Substitutions in a minibinder against flagellar assembly factor FliW

Target, FliW from Nocardioidaceae: MDIPVIELAHPMPGFPADERFALVRLDDTGVLHGFRSLDSDDLQFVVVPPAPFYPDYAPEIADDVADELGISSDSADDVLVLLVVRAGATLADTTVNLRAPLVVNPATRRASQVILDDVALPLAAPLVA

Starting binder: SLTFPEKLTAYIEAMQEKGPDHDYWETLGVRFLALVAYYKRQGKADEEYDRLVDRFEELFANS

Computed backbone of the complex, before any changes:
Amino acid sequence: MDIPVIELAHPMPGFPADERFALVRLDDTGVLHGFRSLDSDDLQFVVVPPAPFYPDYAPEIADDVADELGISSDSADDVLVLLVVRAGATLADTTVNLRAPLVVNPATRRASQVILDDVALPLAAPLVA
Amino acid sequence: SLTFPEKLTAYIEAMQEKGPDHDYWETLGVRFLALVAYYKRQGKADEEYDRLVDRFEELFANS
């Protein structure tokens, strides 16, 4: 799914000046997306859907986050939950943060990287089982 | 359209051409690793994928 302009409710950690992003498909299968800053020429995150990697991952979105992103009962099924990929030096060291998903509401074009309360969720979960 | 091994090869070749100081170096590497991880989770990776990972890691031996 491509979304031309997404407004962040809260900045990404380390990137306080980047408020607008595009979501862009990077491959034909829909596995890879770029979350590309429209405010900085060189800032892009690679994001993946959780299902191919962690099929049981089902985070609960807090009510205040849902309000900030404009998520209603009518639009909840359309919300995207994406994982930011962090490259390590090797395949084995390549991870996603299951505690901090990127949540995107396509209907409102708002997004936020959300810190979840479940401390059992790993901060650096491997992509390779 | 390209097969997964052809896409992986294209990422390696783009990284070789651009070099480790290029702004796109990191994102190309992340794309490569995420696709390899995806294919391994599908149970479809073979020796060709292992050789591609070896080629990828060679890029980092010089950086």

Every structure and every verdict on binding here is a computed prediction, not a measurement.

Q: What does Arg31→Trp + Arg41→Ser, in the binder's second helix, do?

A: The candidate ranks far lower than the starting design, our initial reference. Arg31 lay against target Leu26 and Leu32, while Arg41 hydrogen-bonded to the backbone of target Phe53 and Leu127. Serine is probably too short to replace those bonds, but no reliable pose emerges, and either substitution could be responsible.

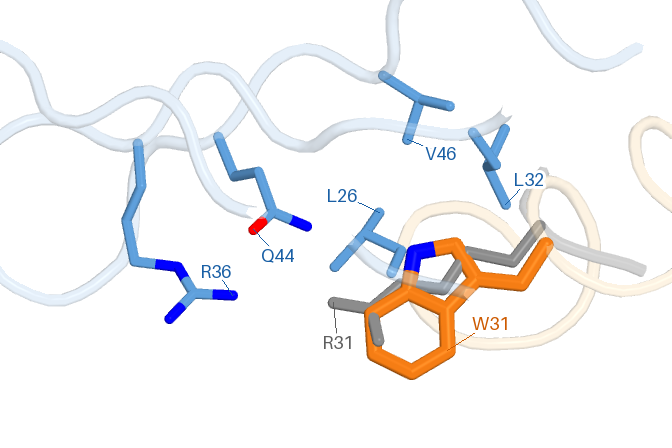
Arg31→Trp near target Leu26, Leu32 and Arg36, with the old side chain gray, the new one orange and target residues blue. Only one of the repeated predictions is pictured each time, with dashes for its possible hydrogen bonds; some don't hold up in repeat predictions, and the text doesn't count them.

Q: How does Ala37→Tyr + Arg41→Val, on the same helix, fare?

A: Predicted binding is much weaker, and the binder's placement becomes uncertain. Tyrosine may be too large where Ala37 met target Leu127, and valine cannot supply arginine's side-chain hydrogen bonds.

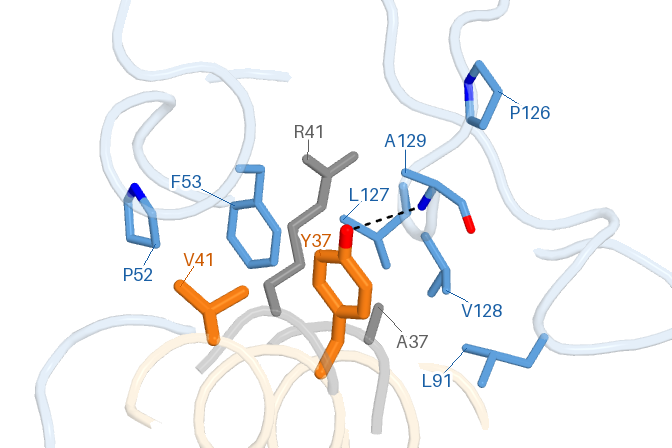
Ala37→Tyr + Arg41→Val beside target Phe53, Leu127 and Ala129.

Q: What about Ala34→Tyr + Lys40→Trp, also in helix 2?

A: This ranks far lower, with no dependable pose. Ala34 only grazed target Leu32, Val48, Phe53 and Leu127, and Lys40 rested on target Val128. Large rings may keep the helix from settling against that surface.

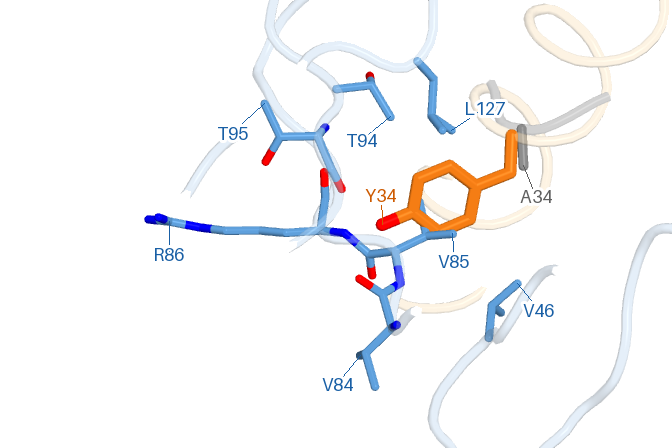
Ala34→Tyr, laid onto the reference pose, near target Val46, Val85 and Leu127.

Q: And Ala34→Ser + Leu35→Met, in the middle of that helix?

A: The pair is predicted to be very harmful, and the complex cannot be modelled with confidence. Serine brings a hydroxyl into nonpolar surroundings, while flexible methionine replaces a leucine that touched target Leu32. Either could be costly.

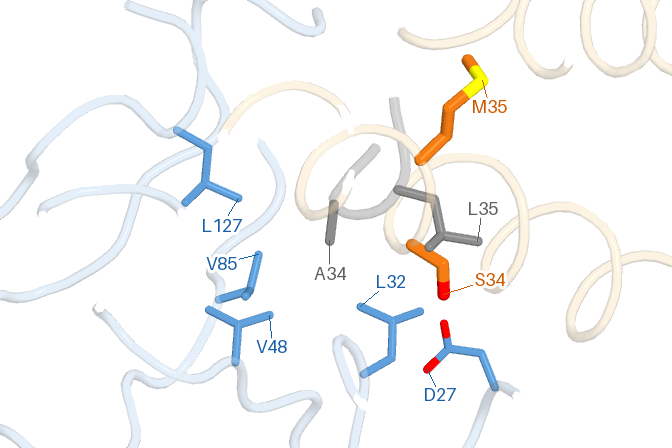
Ala34→Ser + Leu35→Met with target Leu32, Val48 and Val85.

Q: What follows from Lys7→His + Ala37→Ser, in helices 1 and 2?

A: The candidate ranks lower and lacks a trustworthy pose. Lys7 brushed target Asp27 and Asp28, so mostly neutral histidine may give up some attraction. Serine may also suit target Leu127 less well than alanine does.

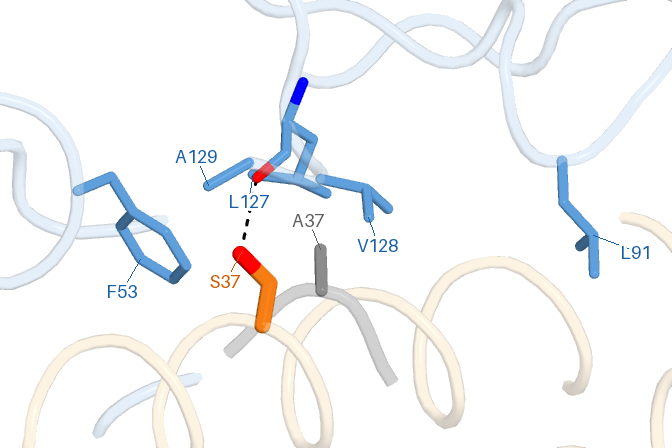
Ala37→Ser near target Phe53, Leu91 and Leu127.

Q: How does Asp23→Pro + Val30→Ala, in a loop and the following helix 2, compare?

A: It ranks far higher and becomes the reference. Asp23 sat near the like charge of target Asp42, whereas proline rests against that residue. Ala30 keeps valine's contact with target Val46 but gives up Val85 and Ala87.

Binder Leu33 now reaches target Ala87, and binder Arg31 takes over from Thr27 in hydrogen-bonding to target Gln44. Less repulsion and a better-seated helix are both plausible, though neither substitution is tested alone.

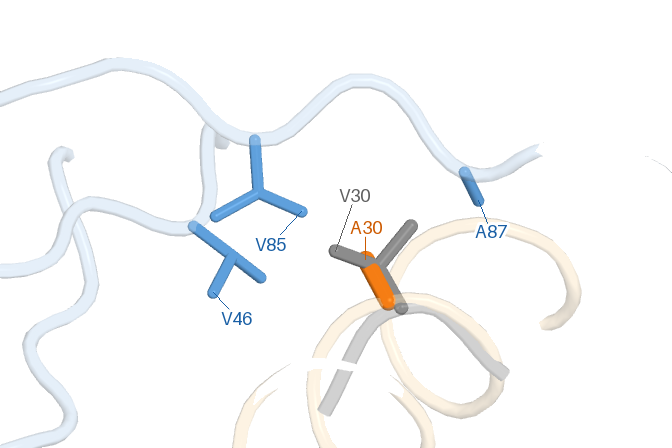
Val30→Ala beside target Val46, Val85 and Ala87.

Q: What does Arg31→Trp do by itself?

A: Predicted binding is much weaker. Tryptophan still touches target Leu26 but loses Leu32 and the hydrogen bond to Gln44. Binder Tyr24 and Thr27 gain hydrogen bonds to the target backbone, apparently without compensating. Arginine's long stem and polar tip seem to suit this mixed patch.

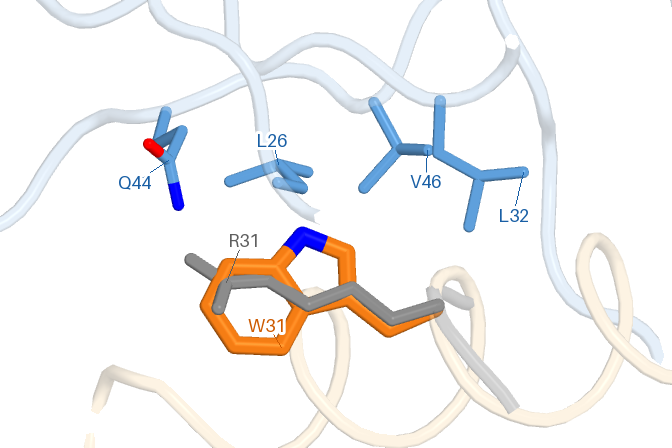
Arg31→Trp among target Leu26, Leu32 and Gln44.

Q: Where does Tyr24→Phe + Ala34→Leu, in helix 2, rank?

A: Far lower, with no convincing placement. Tyr24 only skimmed target Asp41, Asp42 and Gln44, whereas Ala34 fits against target Leu32 and Val85 in the reference. Crowding by leucine seems the likelier cause, but it is not isolated.

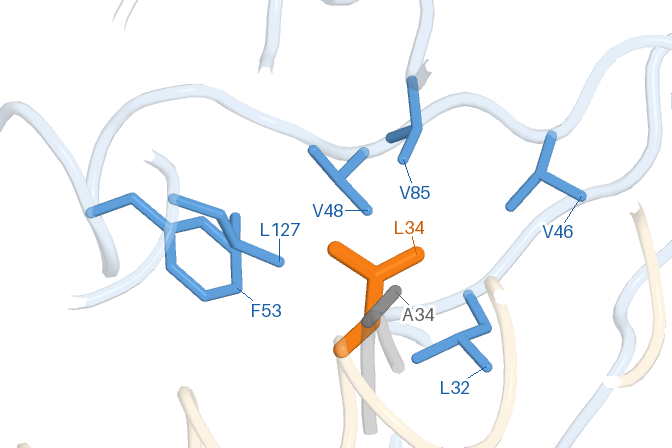
Ala34→Leu among target Leu32, Val48 and Val85.

Q: What is the effect of Phe60→Ile, in helix 3?

A: It is predicted to be helpful and is carried forward. Both side chains contact target Ala89. The smaller, branched isoleucine may fit that loop more comfortably, but the contacts do not explain the gain.

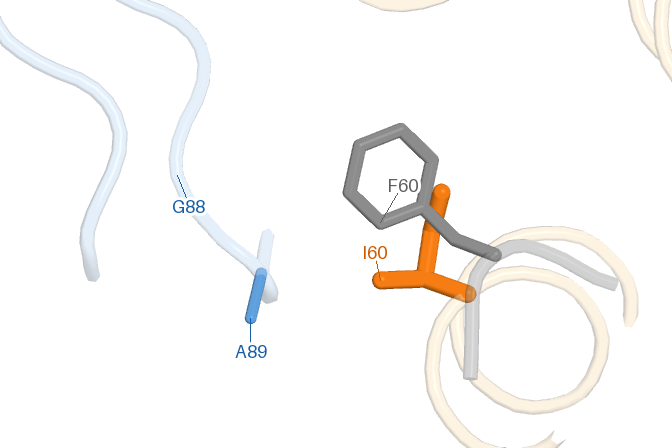
Phe60→Ile next to target Gly88 and Ala89.

Q: What happens with Arg31→Gln + Tyr38→Val, in helix 2?

A: The candidate ranks far below the new reference, and its pose is uncertain. Glutamine shortens the side chain that reached target Leu26, Leu32 and Gln44. Valine probably cannot cover the surface that tyrosine's ring spanned, target Thr29, Val31, Pro52 and Phe53.

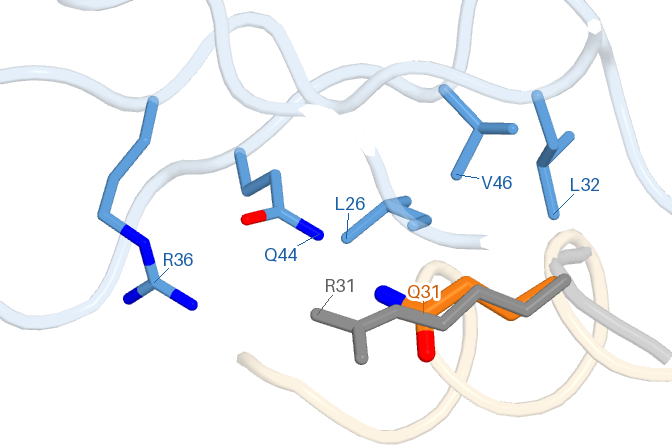
Arg31→Gln near target Leu26, Leu32 and Gln44.

Q: How about Lys7→Met + Ala37→Leu, in the first two helices?

A: Predicted binding is far weaker, with no reliable arrangement of the chains. Methionine removes a positive charge near target Asp27 and Asp28. Leucine matches target Leu127 in chemistry but may overfill the space alanine occupied.

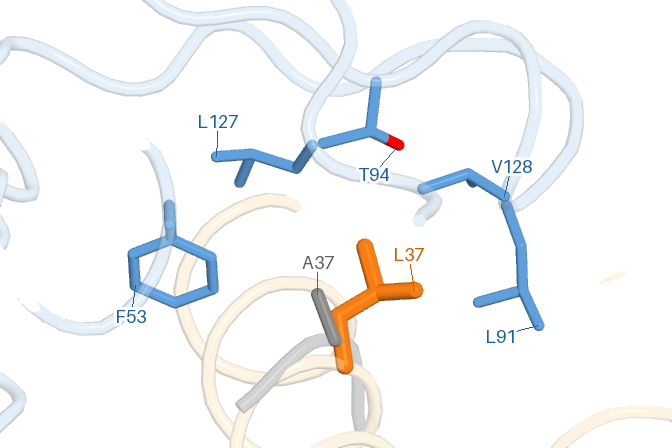
Ala37→Leu beside target Phe53, Leu91 and Leu127.

Q: What comes of Ala34→Lys + Lys40→Val, along helix 2?

A: Together they are predicted to be very harmful, leaving the pose in doubt. In this reference Ala34 meets target Leu32 and Lys40 meets target Leu91. Lysine at 34 would likely bury a charge among hydrophobic residues, while valine at 40 has less reach.

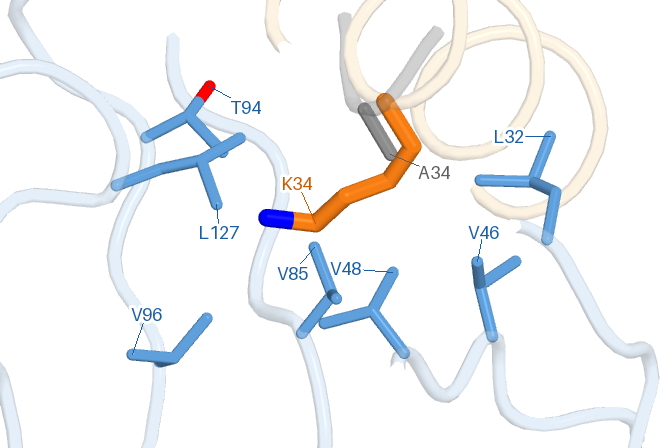
Ala34→Lys among target Leu32, Val46 and Val85.

Q: How does Ala30→Glu + Glu57→Asp, in helices 2 and 3, do?

A: It ranks far lower. Glu30 touches target Val46 and Ala87, putting a charge on a nonpolar patch. The shorter Asp57 loses glutamate's contact with target Thr90 and its hydrogen bond to the Leu91 backbone. Binder Leu33, Tyr38 and Ile60 also lose contacts, suggesting a wider disturbance.

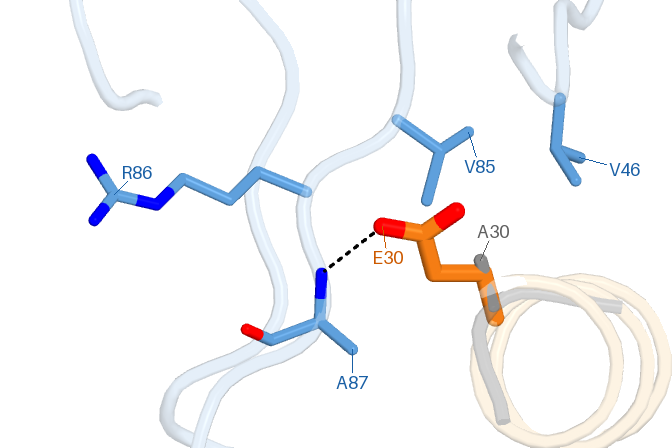
Ala30→Glu near target Val46, Val85 and Ala87.

Q: What does Tyr24→Asp, at the start of helix 2, change?

A: The ranking is about the same, and the reference stays. Tyrosine hardly reached target Asp41 and Asp42, and aspartate makes no lasting contact, so there seems little to lose. Binder Lys40 picks up target Val128.

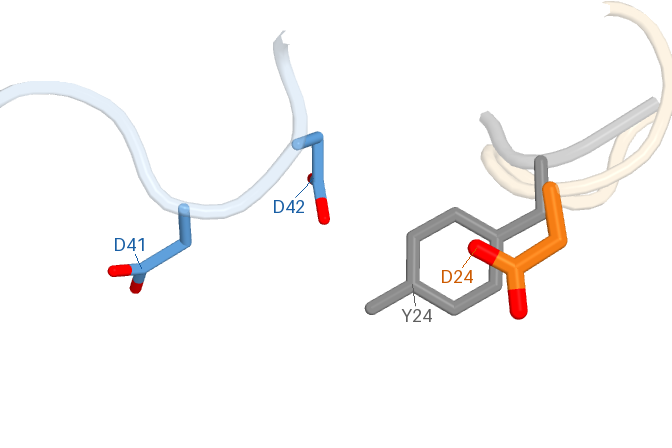
Tyr24→Asp with target Asp41 and Asp42.

Q: And Phe4→Glu + Val36→Ala, in helices 1 and 2?

A: Predicted binding is stronger, and both substitutions join the reference. Position 4 has no consistent target contact just before or after the change, and Ala36 keeps valine's contact with target Leu91.

Binder Lys7 gains a salt bridge to target Asp28 and Lys40 meets target Val128, while Ala34 and Ile60 lose their packing against target Leu32 and Ala89, respectively. The benefit may be indirect and cannot be assigned to either substitution.

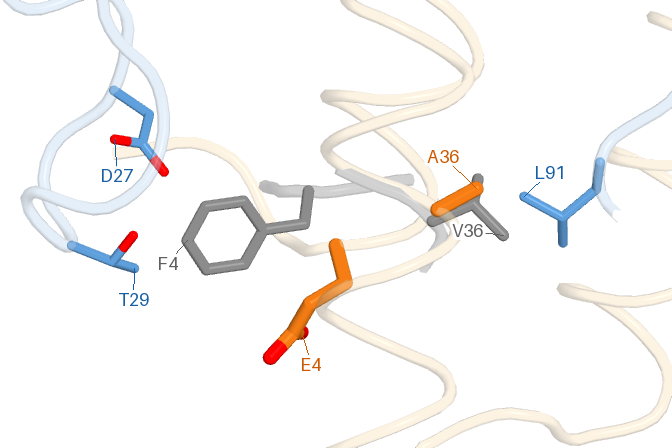
Phe4→Glu + Val36→Ala with target Asp27, Thr29 and Leu91.

Q: How does Tyr11→Leu, in helix 1, fare?

A: It is predicted to be harmless, but is not kept. Tyrosine's faint contact with target Leu26 and Leu32 disappears. Binder Ala34 and Leu35 settle against target Leu32 while Arg31 loses its hydrogen bond to target Gln44, changes that may offset each other.

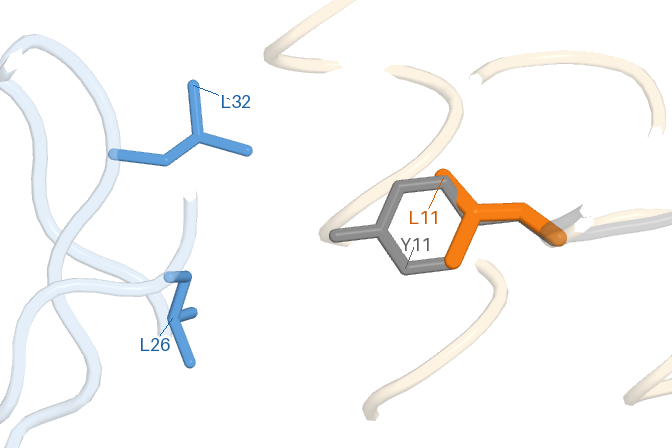
Tyr11→Leu near target Leu26 and Leu32.

Q: What about Thr27→Ser, early in helix 2?

A: It ranks roughly level with the reference, which is retained. Threonine lay against target Gln44, whereas serine only brushes Gln44 and Val46. The missing methyl group appears to contribute little.

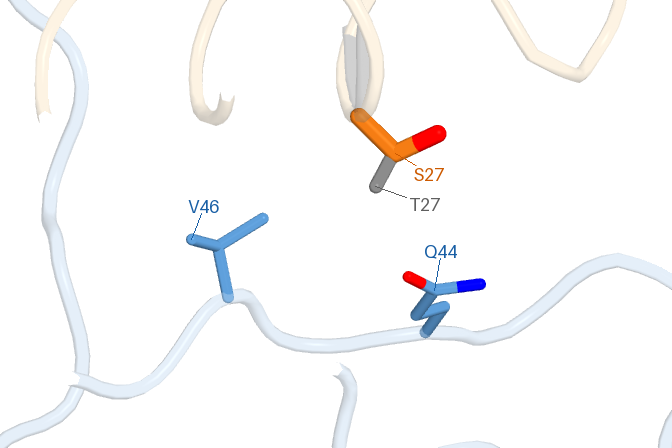
Thr27→Ser beside target Gln44 and Val46.

Q: What results from Lys7→Glu + Glu57→Asp, in helices 1 and 3?

A: The candidate ranks lower. Reversing the charge at 7 trades the salt bridge with target Asp28 for likely repulsion from Asp27. Asp57 again loses the hydrogen bond to target Leu91 and scarcely reaches Thr90, and binder Val53 parts from target Leu91. Both substitutions may contribute.

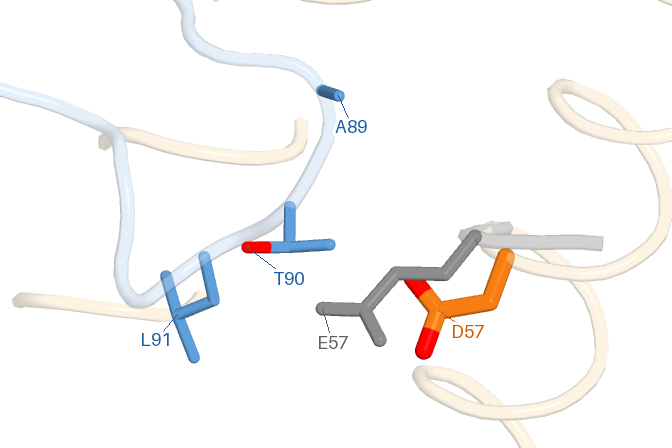
Glu57→Asp near target Ala89, Thr90 and Leu91.

The best design overall carries Phe4→Glu + Asp23→Pro + Val30→Ala + Val36→Ala + Phe60→Ile. It ranks far higher than the start, and its interface is predicted with confidence.

Its sequence: SLTEPEKLTAYIEAMQEKGPDHPYWETLGARFLALAAYYKRQGKADEEYDRLVDRFEELIANS

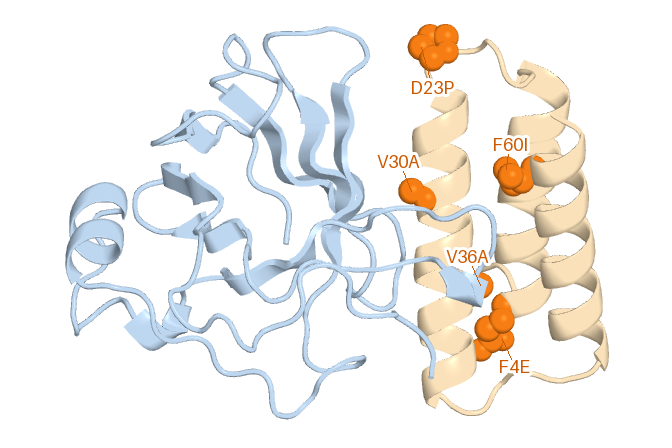
The whole final complex, with the target pale blue, the binder pale orange and side chains that differ from the start as orange spheres.

The predictions favor a binder whose second helix lies close against FliW's hydrophobic surface, with small alanines at 30, 34, 36 and 37. Larger side chains reach out around them: Leu33 to target Ala87, Leu91 and Thr94, and the ring of Tyr38 to target Pro52 and Phe53.

They also favor long polar side chains: Arg31 for target Leu26 and Gln44, Arg41 and Glu57 for the target's loop backbones, and Lys7 for target Asp28. Binder position 60 does better with isoleucine than phenylalanine, the higher-ranked designs have uncharged proline at 23, and positions 11, 24 and 27 tolerate the substitutions tried alone.

The predictions argue against tryptophan at 31 directly. On the less certain evidence of paired substitutions, they also disfavor bulk or polarity at 34 and 37, acidic residues at 7, 23 and 30, and shorter side chains at 38, 41 and 57.